# Shaping an antibody Fv against a DUF6908 protein

Target, a DUF6908 domain-containing protein from Bacteroidota: MANPYNKKRGRSRTRNVNKAMESLNQNAKEIFCKIIDAMNGKQNLKLHAKNCFPLIIEQIGYNIDTEFGKGCLYSFCQYFVQNGDLMQDPEMCFLVVDNRTDKSAAIDDVYVFPYMYQLARLCFYECSIDMCDKIVEVKTAMQIKHKLLAQVWLDELKSLGFLKLL

Starting antibody Fv: VH: QVQLVESGGGVVQPGRSLRLSCAASGFSVEVYSMHWVRQTPDRGLEWVAIIITAVDKTFYADSVKGRFTISRDNYKNTLYLQMNSLRAEDTAVYFCARTLLPLSPFDGIKYWGQGTLVTVSS VL: DIQMTQSPSTLSASVGDRVTITCRASQSVDEYLAWYQQKPGKAPKLLIYKASSLQTGVPSRFSGSGSGTEFTLTISGLQPDDFVTYYCLQPQIPSTFGQGTKVEIK

In silico complex, binder last:
Amino acid sequence: MANPYNKKRGRSRTRNVNKAMESLNQNAKEIFCKIIDAMNGKQNLKLHAKNCFPLIIEQIGYNIDTEFGKGCLYSFCQYFVQNGDLMQDPEMCFLVVDNRTDKSAAIDDVYVFPYMYQLARLCFYECSIDMCDKIVEVKTAMQIKHKLLAQVWLDELKSLGFLKLL
Amino acid sequence: QVQLVESGGGVVQPGRSLRLSCAASGFSVEVYSMHWVRQTPDRGLEWVAIIITAVDKTFYADSVKGRFTISRDNYKNTLYLQMNSLRAEDTAVYFCARTLLPLSPFDGIKYWGQGTLVTVSS
Amino acid sequence: DIQMTQSPSTLSASVGDRVTITCRASQSVDEYLAWYQQKPGKAPKLLIYKASSLQTGVPSRFSGSGSGTEFTLTISGLQPDDFVTYYCLQPQIPSTFGQGTKVEIK
């Protein structure tokens, strides 16, 4: 057994800030990347599938330092109108590290970390990754929830025909 | 395929409790919001409760607040309705139901179970 | 709470007829209204959501319109299977159903 004093002193006096986060699965990452690639360098994209509220994709940040490389931030948001106000129902945000040399490269070189979920009609907002120009802290359990939600939402967007608009 | 199967209905005396179960397949109760809705021949469809899974919040019709509790078990992929202090007017067929969309519960109900009968009589 | 008033309560019609069912909300629900069909002894089936959006697999003879407080479900060319009960739903929280409309064969 290691010296109890050294373990106690090292672990109890220094708090390791949690930065562990999980990327989308292969299927969801493929859907996400098709949408982002269709932005073709523009700051935003609006997709309006038949019988659905419009989906607005917006690049909202860049030059975020991560252990995987430089990241960009994106918002995916569907809006509805309530008494003249636009309400985000839902909105999710993504930290994206795209290490591909071109769009035909393996999707394995892309990391997509969902990190924010908003449902405005319930005044609900969660942010699982604290960042500035770098990752500060990750609420890992919440970030895993955001990953799960994003994976299902991206599948549903594909099923509703949003990818056909690209 | 999406399936919802209710169970746990039966005949109970007023003031007693009953727990309904709804086994879900073809989707995750951890992601989709779910409702309980009840129906009688004379009152038609009546909304009872919702669990908004993505935000982990529950809401109830005024007629059941404080007596009924909606909950889920993600491992069993099952929705529950705990019904306490039952009254004669709680007699109905109870349906579990899933929302249309995964992250936003406000567009309606798409999938329904077959219903389970609860009879509250002395 | 938002009250939903559905009319008529009962409607008599013949195969091939065009019929209209109305739902009125006590306050605006914008476009957030769904229509359901229910056969005896069965669970409701979604026909229309967001006032006018036809659910996948629902025949095109069903259509919905309206916004705010007034909504209609129209069935153009009634078929034998359409002589059942219809409900509207405003799906906000708390959600509210209309009292239903029974469509009967004349």

The site joined a helical face, including Leu148, Leu149, Val152 and Trp153, to strands and loops bearing Phe53, Phe80, Tyr117, Leu122 and Phe124. Among these largely hydrophobic residues lay charged Asp89, Arg121, Lys145 and Glu156. At the start, CDR-H1 rested on the helical face, CDR-H2 and CDR-H3 spanned helix and strands, and the light chain covered Phe53 and Phe80.

All structures and binding outcomes here were computed, and none has experimental backing. Antibody residues are marked heavy or light and numbered sequentially along each chain; unmarked residues belong to the target.

## 1. Heavy Leu101Thr and Phe106Tyr, light Glu31Ile and Tyr32Gly

Versus the starting design, this candidate was predicted to bind about equally well, and it was not kept.

Light Tyr32Gly removed the ring that lay against Phe53 and Phe80. Heavy Tyr106 held Asp89, Arg121 and Leu122 but lost Leu119, while the other mutated positions had little or no contact. Packing also thinned elsewhere, so the contacts did not explain the tie.

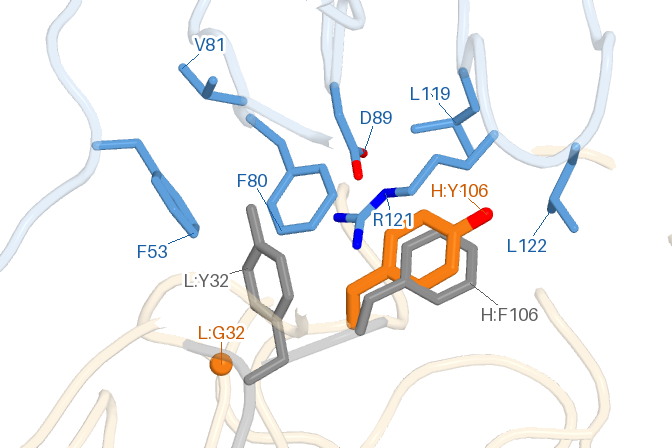
Heavy Phe106Tyr and light Tyr32Gly, with old side chains gray, new ones orange, and target residues including Phe53, Phe80 and Arg121 blue. The close-ups each come from a single predicted structure, whose polar contacts are dashed; some don't hold up in repeat predictions, and the text doesn't count them.

## 2. Heavy Ile52Ser and Leu101Asp

Assessed for binding to the target, this candidate was predicted to be weaker than the starting design and was dropped.

Heavy Ile52 had rested on Leu122, and heavy Leu101 had grazed Glu156 and Leu160. The mutant could not be placed reliably, so its contacts were unknown. Serine may have given up hydrophobic packing, and aspartate may have been repelled by Glu156.

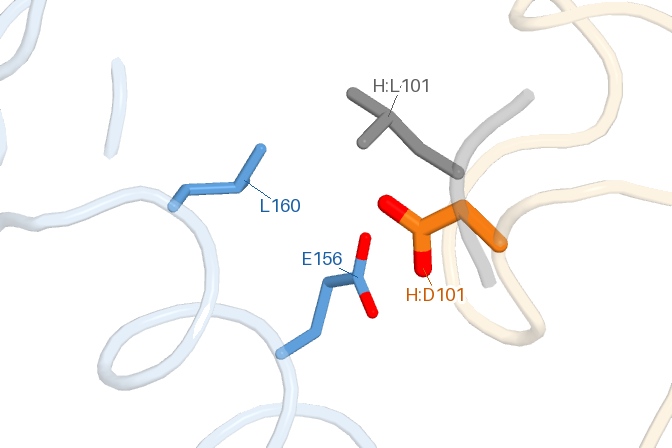
Heavy Leu101Asp with target Glu156 and Leu160.

## 3. Heavy Val31Ala and Ser104Asp

With these mutations, predicted binding went down sharply, and the starting design stayed.

Heavy Val31 had touched Leu148 and Val152, while heavy Ser104 lay at the edge of Asp89, Pro90, Leu119 and Arg121. No dependable complex emerged for the mutant. A carboxylate near Asp89 was a plausible liability, although Arg121 was also close and the two mutations were not separated.

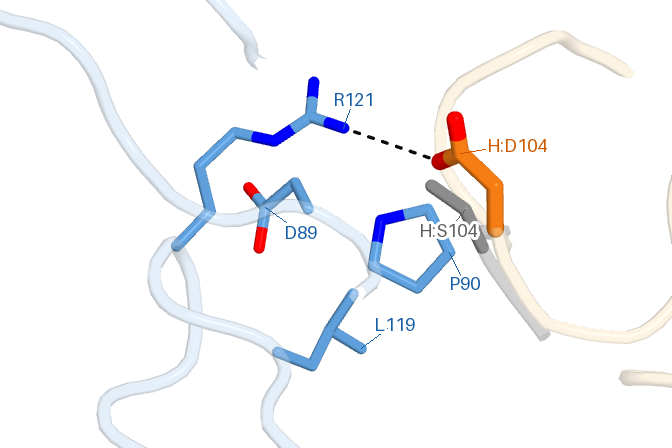
Heavy Ser104Asp with target Asp89, Pro90, Leu119 and Arg121.

## 4. Heavy Ile52Pro and Leu103Lys

On evaluation, this candidate was expected to bind more weakly than the starting design and was set aside.

Heavy Leu103 in CDR-H3 had occupied a pocket lined by Pro90, Met92, Tyr117, Leu149 and Trp153. Burying a lysine charge there would probably be costly, and proline could have distorted CDR-H2 where it met Leu122. The mutant's position on the target was too uncertain to check either idea.

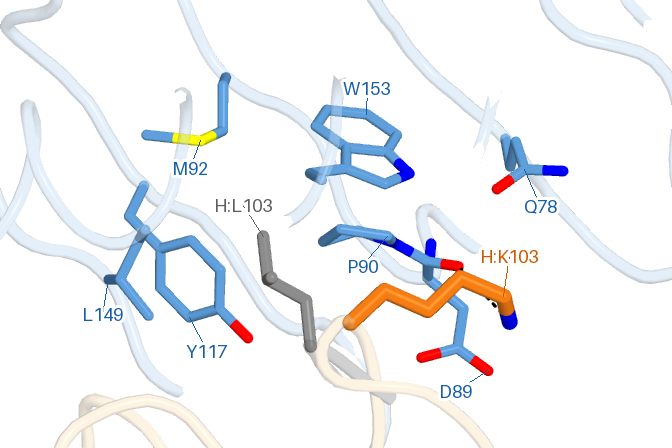
Heavy Leu103Lys with target Pro90, Met92, Tyr117, Leu149 and Trp153.

## 5. Heavy Pro105Thr

Versus the starting design, heavy Pro105Thr was predicted to bind far better, making it the best design so far.

The CDR-H3 proline had only brushed Leu119. Threonine hydrogen-bonded to Asp89 and Arg121 through its side chain and to Asp89 through its backbone, and it packed against Asp89, Leu119 and Leu122. Proline has neither a hydroxyl nor a backbone NH, so the gain probably came from giving this charged patch polar partners.

The antibody also shifted. Heavy Tyr32 left Val152 to hydrogen-bond with Glu156, and heavy Ala54 lost its backbone bond to Lys145.

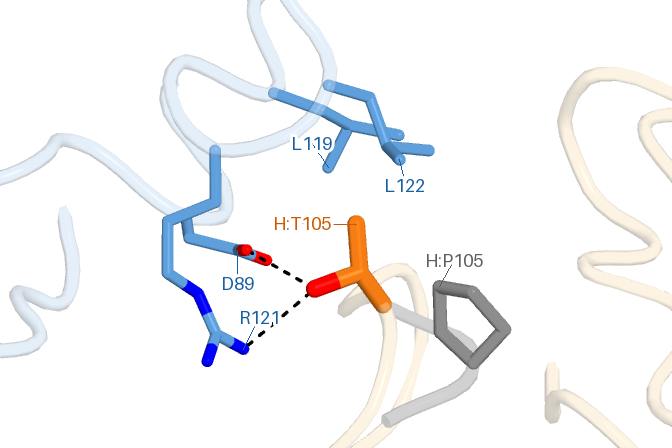
Heavy Pro105Thr with target Asp89, Leu119, Arg121 and Leu122.

## 6. Heavy Ala54Gly and Val55Thr

When its binding was modelled, this candidate came out stronger than the best design so far, and both mutations were carried forward.

In CDR-H2, heavy Gly54 exchanged alanine's packing on Tyr117 for a backbone hydrogen bond to Lys145. Heavy Thr55 kept Phe124 but released Tyr117 and Leu119. As the antibody shifted again, the heavy Thr53 backbone bonded to Tyr117, heavy Val31 reached Leu148 and Leu149, and heavy Tyr32 let go of Glu156. A smaller, more flexible turn may have seated the loop better, though neither mutation was tested alone.

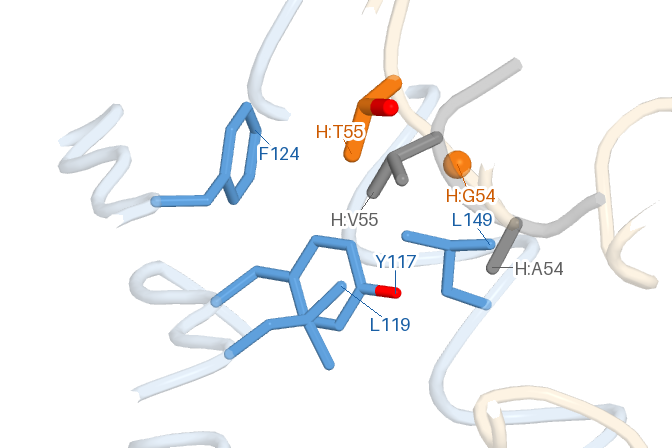
Heavy Val55Thr and Ala54Gly with target Tyr117, Leu119, Phe124 and Leu149.

## 7. Heavy Ser104Gln, light Tyr32Phe

With this pair, predicted binding went up, and both mutations were kept.

Heavy Ser104 had no lasting contact by this stage, whereas the longer glutamine reached Gln78 and hydrogen-bonded to it. Light Phe32 preserved the packing on Phe53 and Phe80 while giving up tyrosine's bond to the Val81 backbone. Heavy Phe106 also gained contact with Leu122. The share of each mutation was unknown, but the light chain's hydroxyl appeared dispensable.

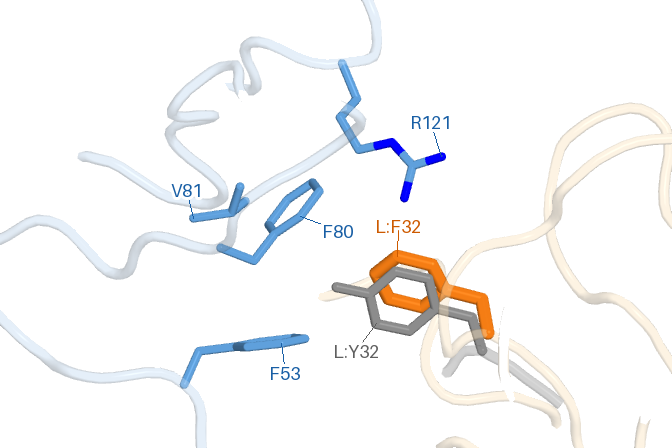
Light Tyr32Phe with target Phe53, Phe80, Val81 and Arg121.

## 8. Heavy Thr55Ile and Leu103Ile

Once evaluated, this candidate was expected to bind far more weakly than the best design so far and was discarded.

Heavy Ile55 touched Phe124 just as threonine had. Heavy Ile103 retained Pro90, Tyr117, Leu149 and Trp153 and added Met92. Elsewhere, heavy Lys57 lost Phe124 and light Ser53 gained a bond to Asn51. Such modest changes did not account for the large drop. Isoleucine branches closer to the backbone than leucine, which may have strained the fit in the pocket.

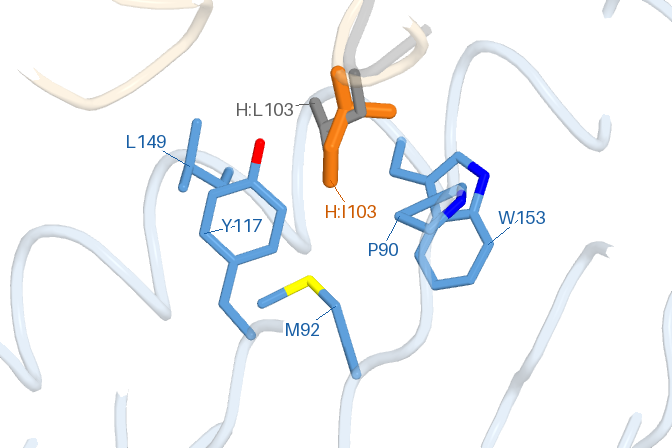
Heavy Leu103Ile with target Pro90, Met92, Tyr117, Leu149 and Trp153.

## 9. Heavy Ile52Leu, Thr53Ser, Leu103Ile and Phe106Arg

Versus the best design so far, this candidate was predicted to bind far worse, and it was not kept.

Heavy Leu52 still met Leu122, but heavy Ser53 lost the backbone bond to Tyr117. Heavy Ile103 left Tyr117 and Leu149 and engaged Glu156. Heavy Arg106 traded packing on Arg121 and Leu122 for Phe53, Phe80 and a salt bridge with Asp89, while bringing its positive charge near Arg121. That repulsion and the poorer pocket fit may have outweighed the salt bridge.

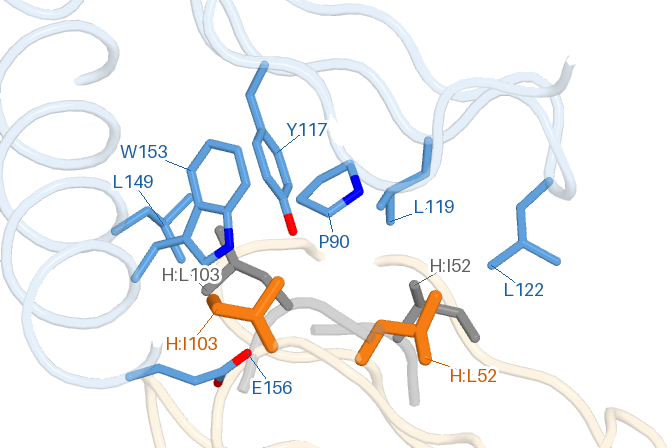
Heavy Leu103Ile and Ile52Leu with target Tyr117, Leu122, Leu149, Trp153 and Glu156.

## 10. Heavy Phe106Leu, light Asp30Tyr

Assessed for binding, this candidate was computed to be about as strong as the best design so far, which stayed in place.

Heavy Leu106 kept Arg121 and exchanged Leu122 for Phe80. Light Tyr30 in CDR-L1 remained against Gln82 and added a hydrogen bond to Asn83. Heavy Glu30 and heavy Gln104 also gained packing. The added contacts brought no clear benefit, but the tie suggested that heavy position 106 could do without a ring.

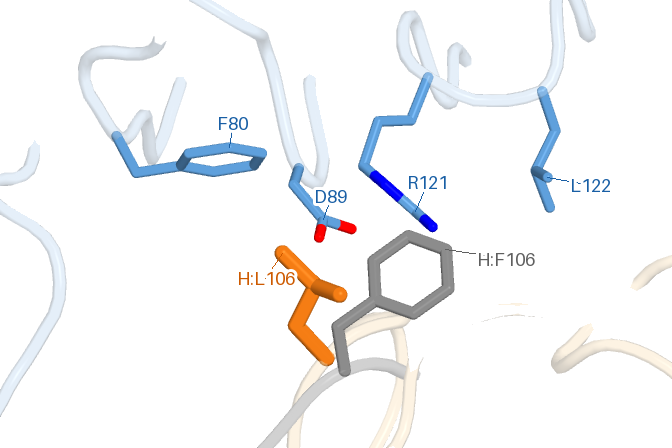
Heavy Phe106Leu with target Phe80, Asp89, Arg121 and Leu122.

## 11. Heavy Val31Ala, Thr53Ala and Phe106Leu, light Pro91Leu

With these mutations, predicted binding rose, and all four were carried forward.

Heavy Ala31 kept Val152 while releasing Leu148 and Leu149, and neighbouring heavy Glu30 and heavy Tyr32 settled onto Lys145 and Val152, respectively. Heavy Ala53 preserved the backbone bond to Tyr117. Heavy Leu106 left Leu122 and spanned Phe53, Phe80 and Arg121, as heavy Lys57 reached Leu122. Light position 91 in CDR-L3 made no sustained contact before or after, so any effect there was presumably indirect. No single mutation could be credited.

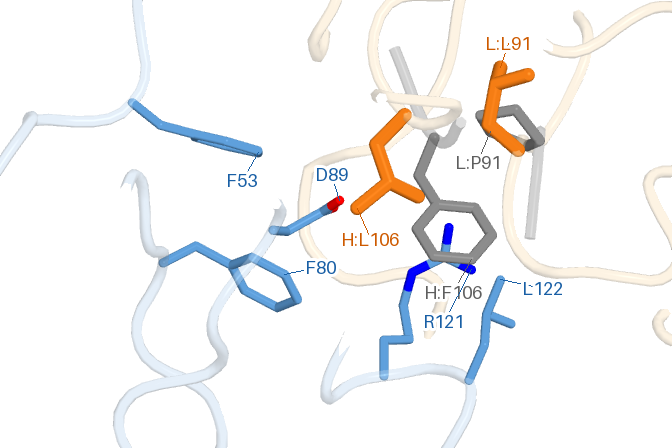
Heavy Phe106Leu and light Pro91Leu with target Phe53, Phe80, Arg121 and Leu122.

## 12. Heavy Ala31Ile

Evaluated alone, heavy Ala31Ile was expected to bind far more weakly than the best design so far, and alanine stayed.

Isoleucine added Leu148 and Leu149 to alanine's contact with Val152. However, heavy Glu30 lost Leu148, heavy Tyr32 lost Val152, and light-chain hydrogen bonds around Gln82 rearranged. The bulkier side chain probably pushed its CDR-H1 neighbours off the helix, illustrating how one residue can gain contacts at the expense of the whole interface.

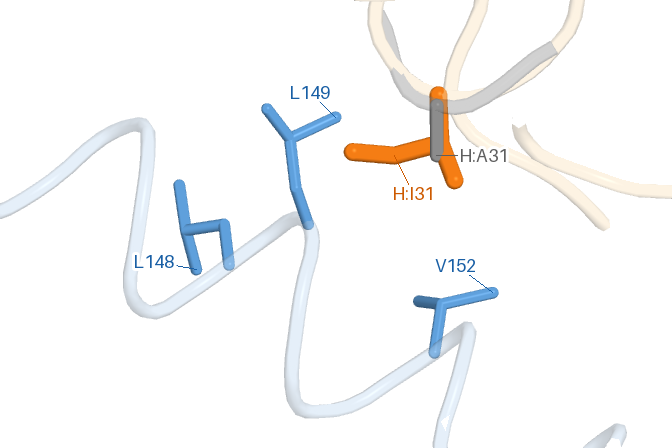
Heavy Ala31Ile with target Leu148, Leu149 and Val152.

## 13. Light Ser53Asn

Versus the best design so far, light Ser53Asn was predicted to bind about equally well, and it was not adopted.

The CDR-L2 serine had both touched and hydrogen-bonded to Asn51, whereas asparagine only touched it. That bond apparently contributed little, as is common where water can replace a polar partner.

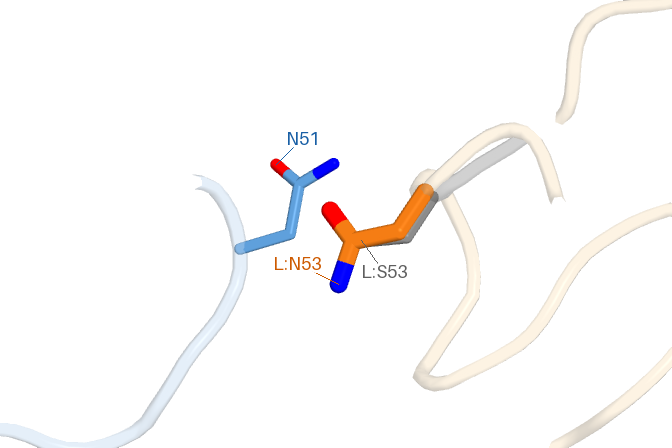
Light Ser53Asn with target Asn51.

## 14. Heavy Leu101Ile and Leu103Tyr

When binding was modelled, this candidate was weaker than the best design so far and was dropped.

Heavy Leu101 had rested on Glu156 and Leu160, but isoleucine only skimmed Glu156. Heavy Tyr103 kept the pocket contacts and bonded to the Leu149 backbone, yet adjacent heavy Gln104 lost its bond to Gln78 and its packing on Pro90. Accommodating the larger ring may have displaced CDR-H3, although the loss at heavy position 101 could also have been responsible.

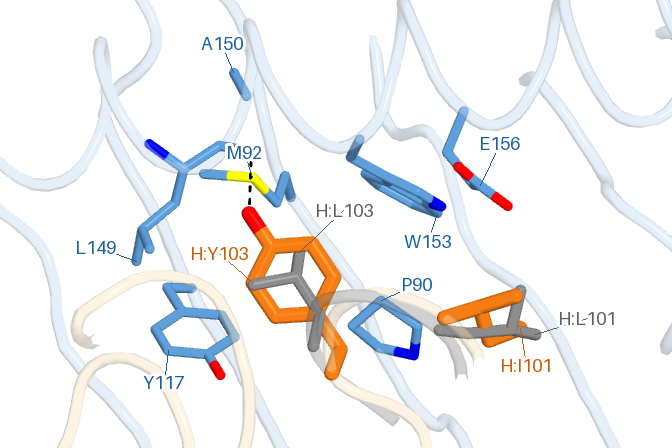
Heavy Leu103Tyr and Leu101Ile with target Pro90, Tyr117, Leu149, Trp153 and Glu156.

## 15. Light Lys50Tyr and Ile93Asp

With this pair, predicted binding stayed about level, and neither mutation was kept.

Light Tyr50 replaced lysine's bond to the Asn51 backbone with packing on Phe53. Light Asp93 formed a salt bridge with Arg121, which isoleucine had scarcely reached. Heavy Thr105 regained bonds to Asp89, but heavy Gln104 lost its bond to Gln78 and heavy Glu30 left Leu148. Gains and losses seemed to cancel.

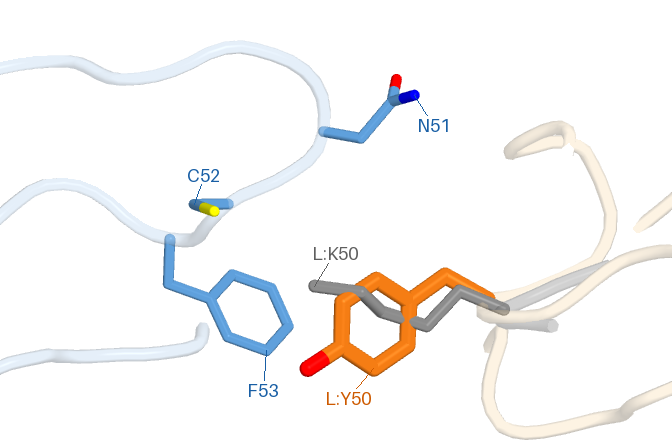
Light Lys50Tyr with target Asn51, Cys52 and Phe53.

## 16. Heavy Ala53Tyr, Phe59Tyr and Gln104Ile, light Phe32Gly

On evaluation, this candidate was expected to bind far more weakly than the best design so far and was set aside.

Heavy Tyr53 added a bond to Asp89 and packing on Tyr117 and Leu119, while heavy Leu103 lost Tyr117. Heavy Tyr59 loosened its hold on Leu122. Nonpolar heavy Ile104 lost glutamine's bonds to Gln78 and the Asp89 backbone, and light Gly32 no longer reached Phe53 or Phe80. Losses across several loops probably overwhelmed the local gain.

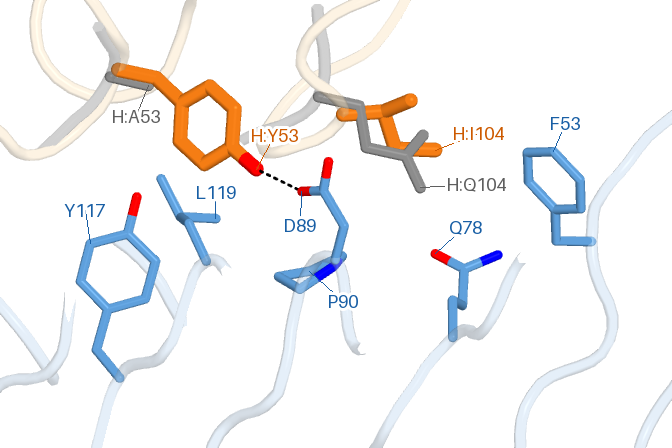
Heavy Ala53Tyr and Gln104Ile with target Gln78, Asp89, Pro90, Tyr117 and Leu119.

## 17. Heavy Tyr32Phe, Gly54Asn and Thr55Arg, light Phe32Met

Versus the best design so far, this candidate was predicted to bind far worse, and it was discarded.

Heavy Tyr32 had contacted Val152, heavy Gly54 had bonded to Lys145, heavy Thr55 had met Phe124, and light Phe32 had covered Phe53 and Phe80. The mutant gave no trustworthy binding arrangement, leaving the cause open. One possibility was that larger side chains crowded the CDR-H2 turn.

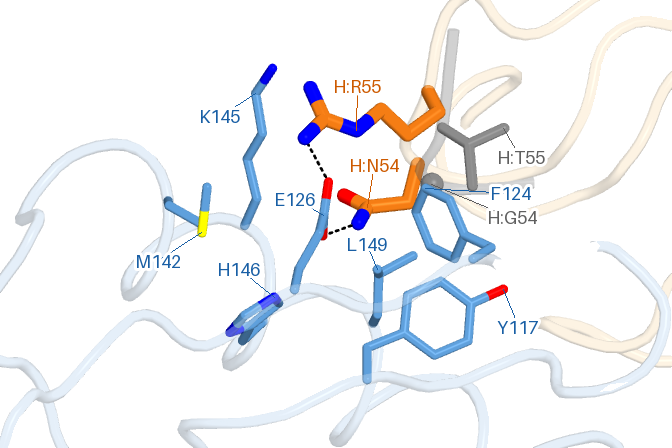
Heavy Gly54Asn and Thr55Arg with target Tyr117, Phe124, Glu126 and Lys145.

## The final design

Candidate 11 was the best overall, with a confidently modelled interface and far better predicted binding than the start. It carried heavy Val31Ala, Thr53Ala, Ala54Gly, Val55Thr, Ser104Gln, Pro105Thr and Phe106Leu, together with light Tyr32Phe and Pro91Leu.

Final sequence: VH: QVQLVESGGGVVQPGRSLRLSCAASGFSVEAYSMHWVRQTPDRGLEWVAIIIAGTDKTFYADSVKGRFTISRDNYKNTLYLQMNSLRAEDTAVYFCARTLLPLQTLDGIKYWGQGTLVTVSS VL: DIQMTQSPSTLSASVGDRVTITCRASQSVDEFLAWYQQKPGKAPKLLIYKASSLQTGVPSRFSGSGSGTEFTLTISGLQPDDFVTYYCLQLQIPSTFGQGTKVEIK

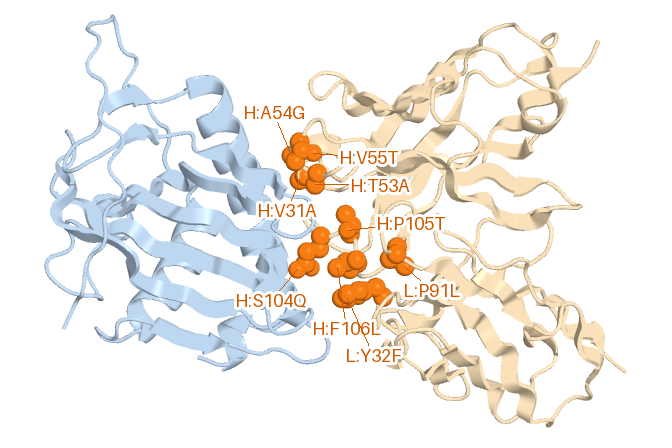
The final complex, with the target pale blue, the binder pale orange, and side chains that differ from the start as orange spheres.

## What this target wants from a binder

The predictions favored a CDR-H3 that combined hydrophobic packing with neutral hydrogen-bonding groups. Heavy Leu103 filled the pocket of Pro90, Tyr117, Leu149 and Trp153, while heavy Leu101 and heavy Pro102 lay along the helix. Heavy Gln104 and heavy Thr105 served the polar patch of Gln78, Asp89 and Arg121, and the threonine was the only gain traced to a single mutation.

Around this core, the favored design covered Phe53 and Phe80 with hydrophobic heavy Leu106 and light Phe32, and Leu122 with heavy Ile52 and heavy Phe59. It kept heavy positions 31, 53 and 54 small, with the CDR-H2 backbone bonding to Tyr117 and Lys145.

The clearest thing to avoid was isoleucine's bulk at heavy position 31. The predictions also disfavored every candidate that replaced heavy Leu103 or put a charge into CDR-H3, though these always came with other mutations. Changes at light positions 30, 50, 53 and 93 appeared tolerated but offered no predicted gain.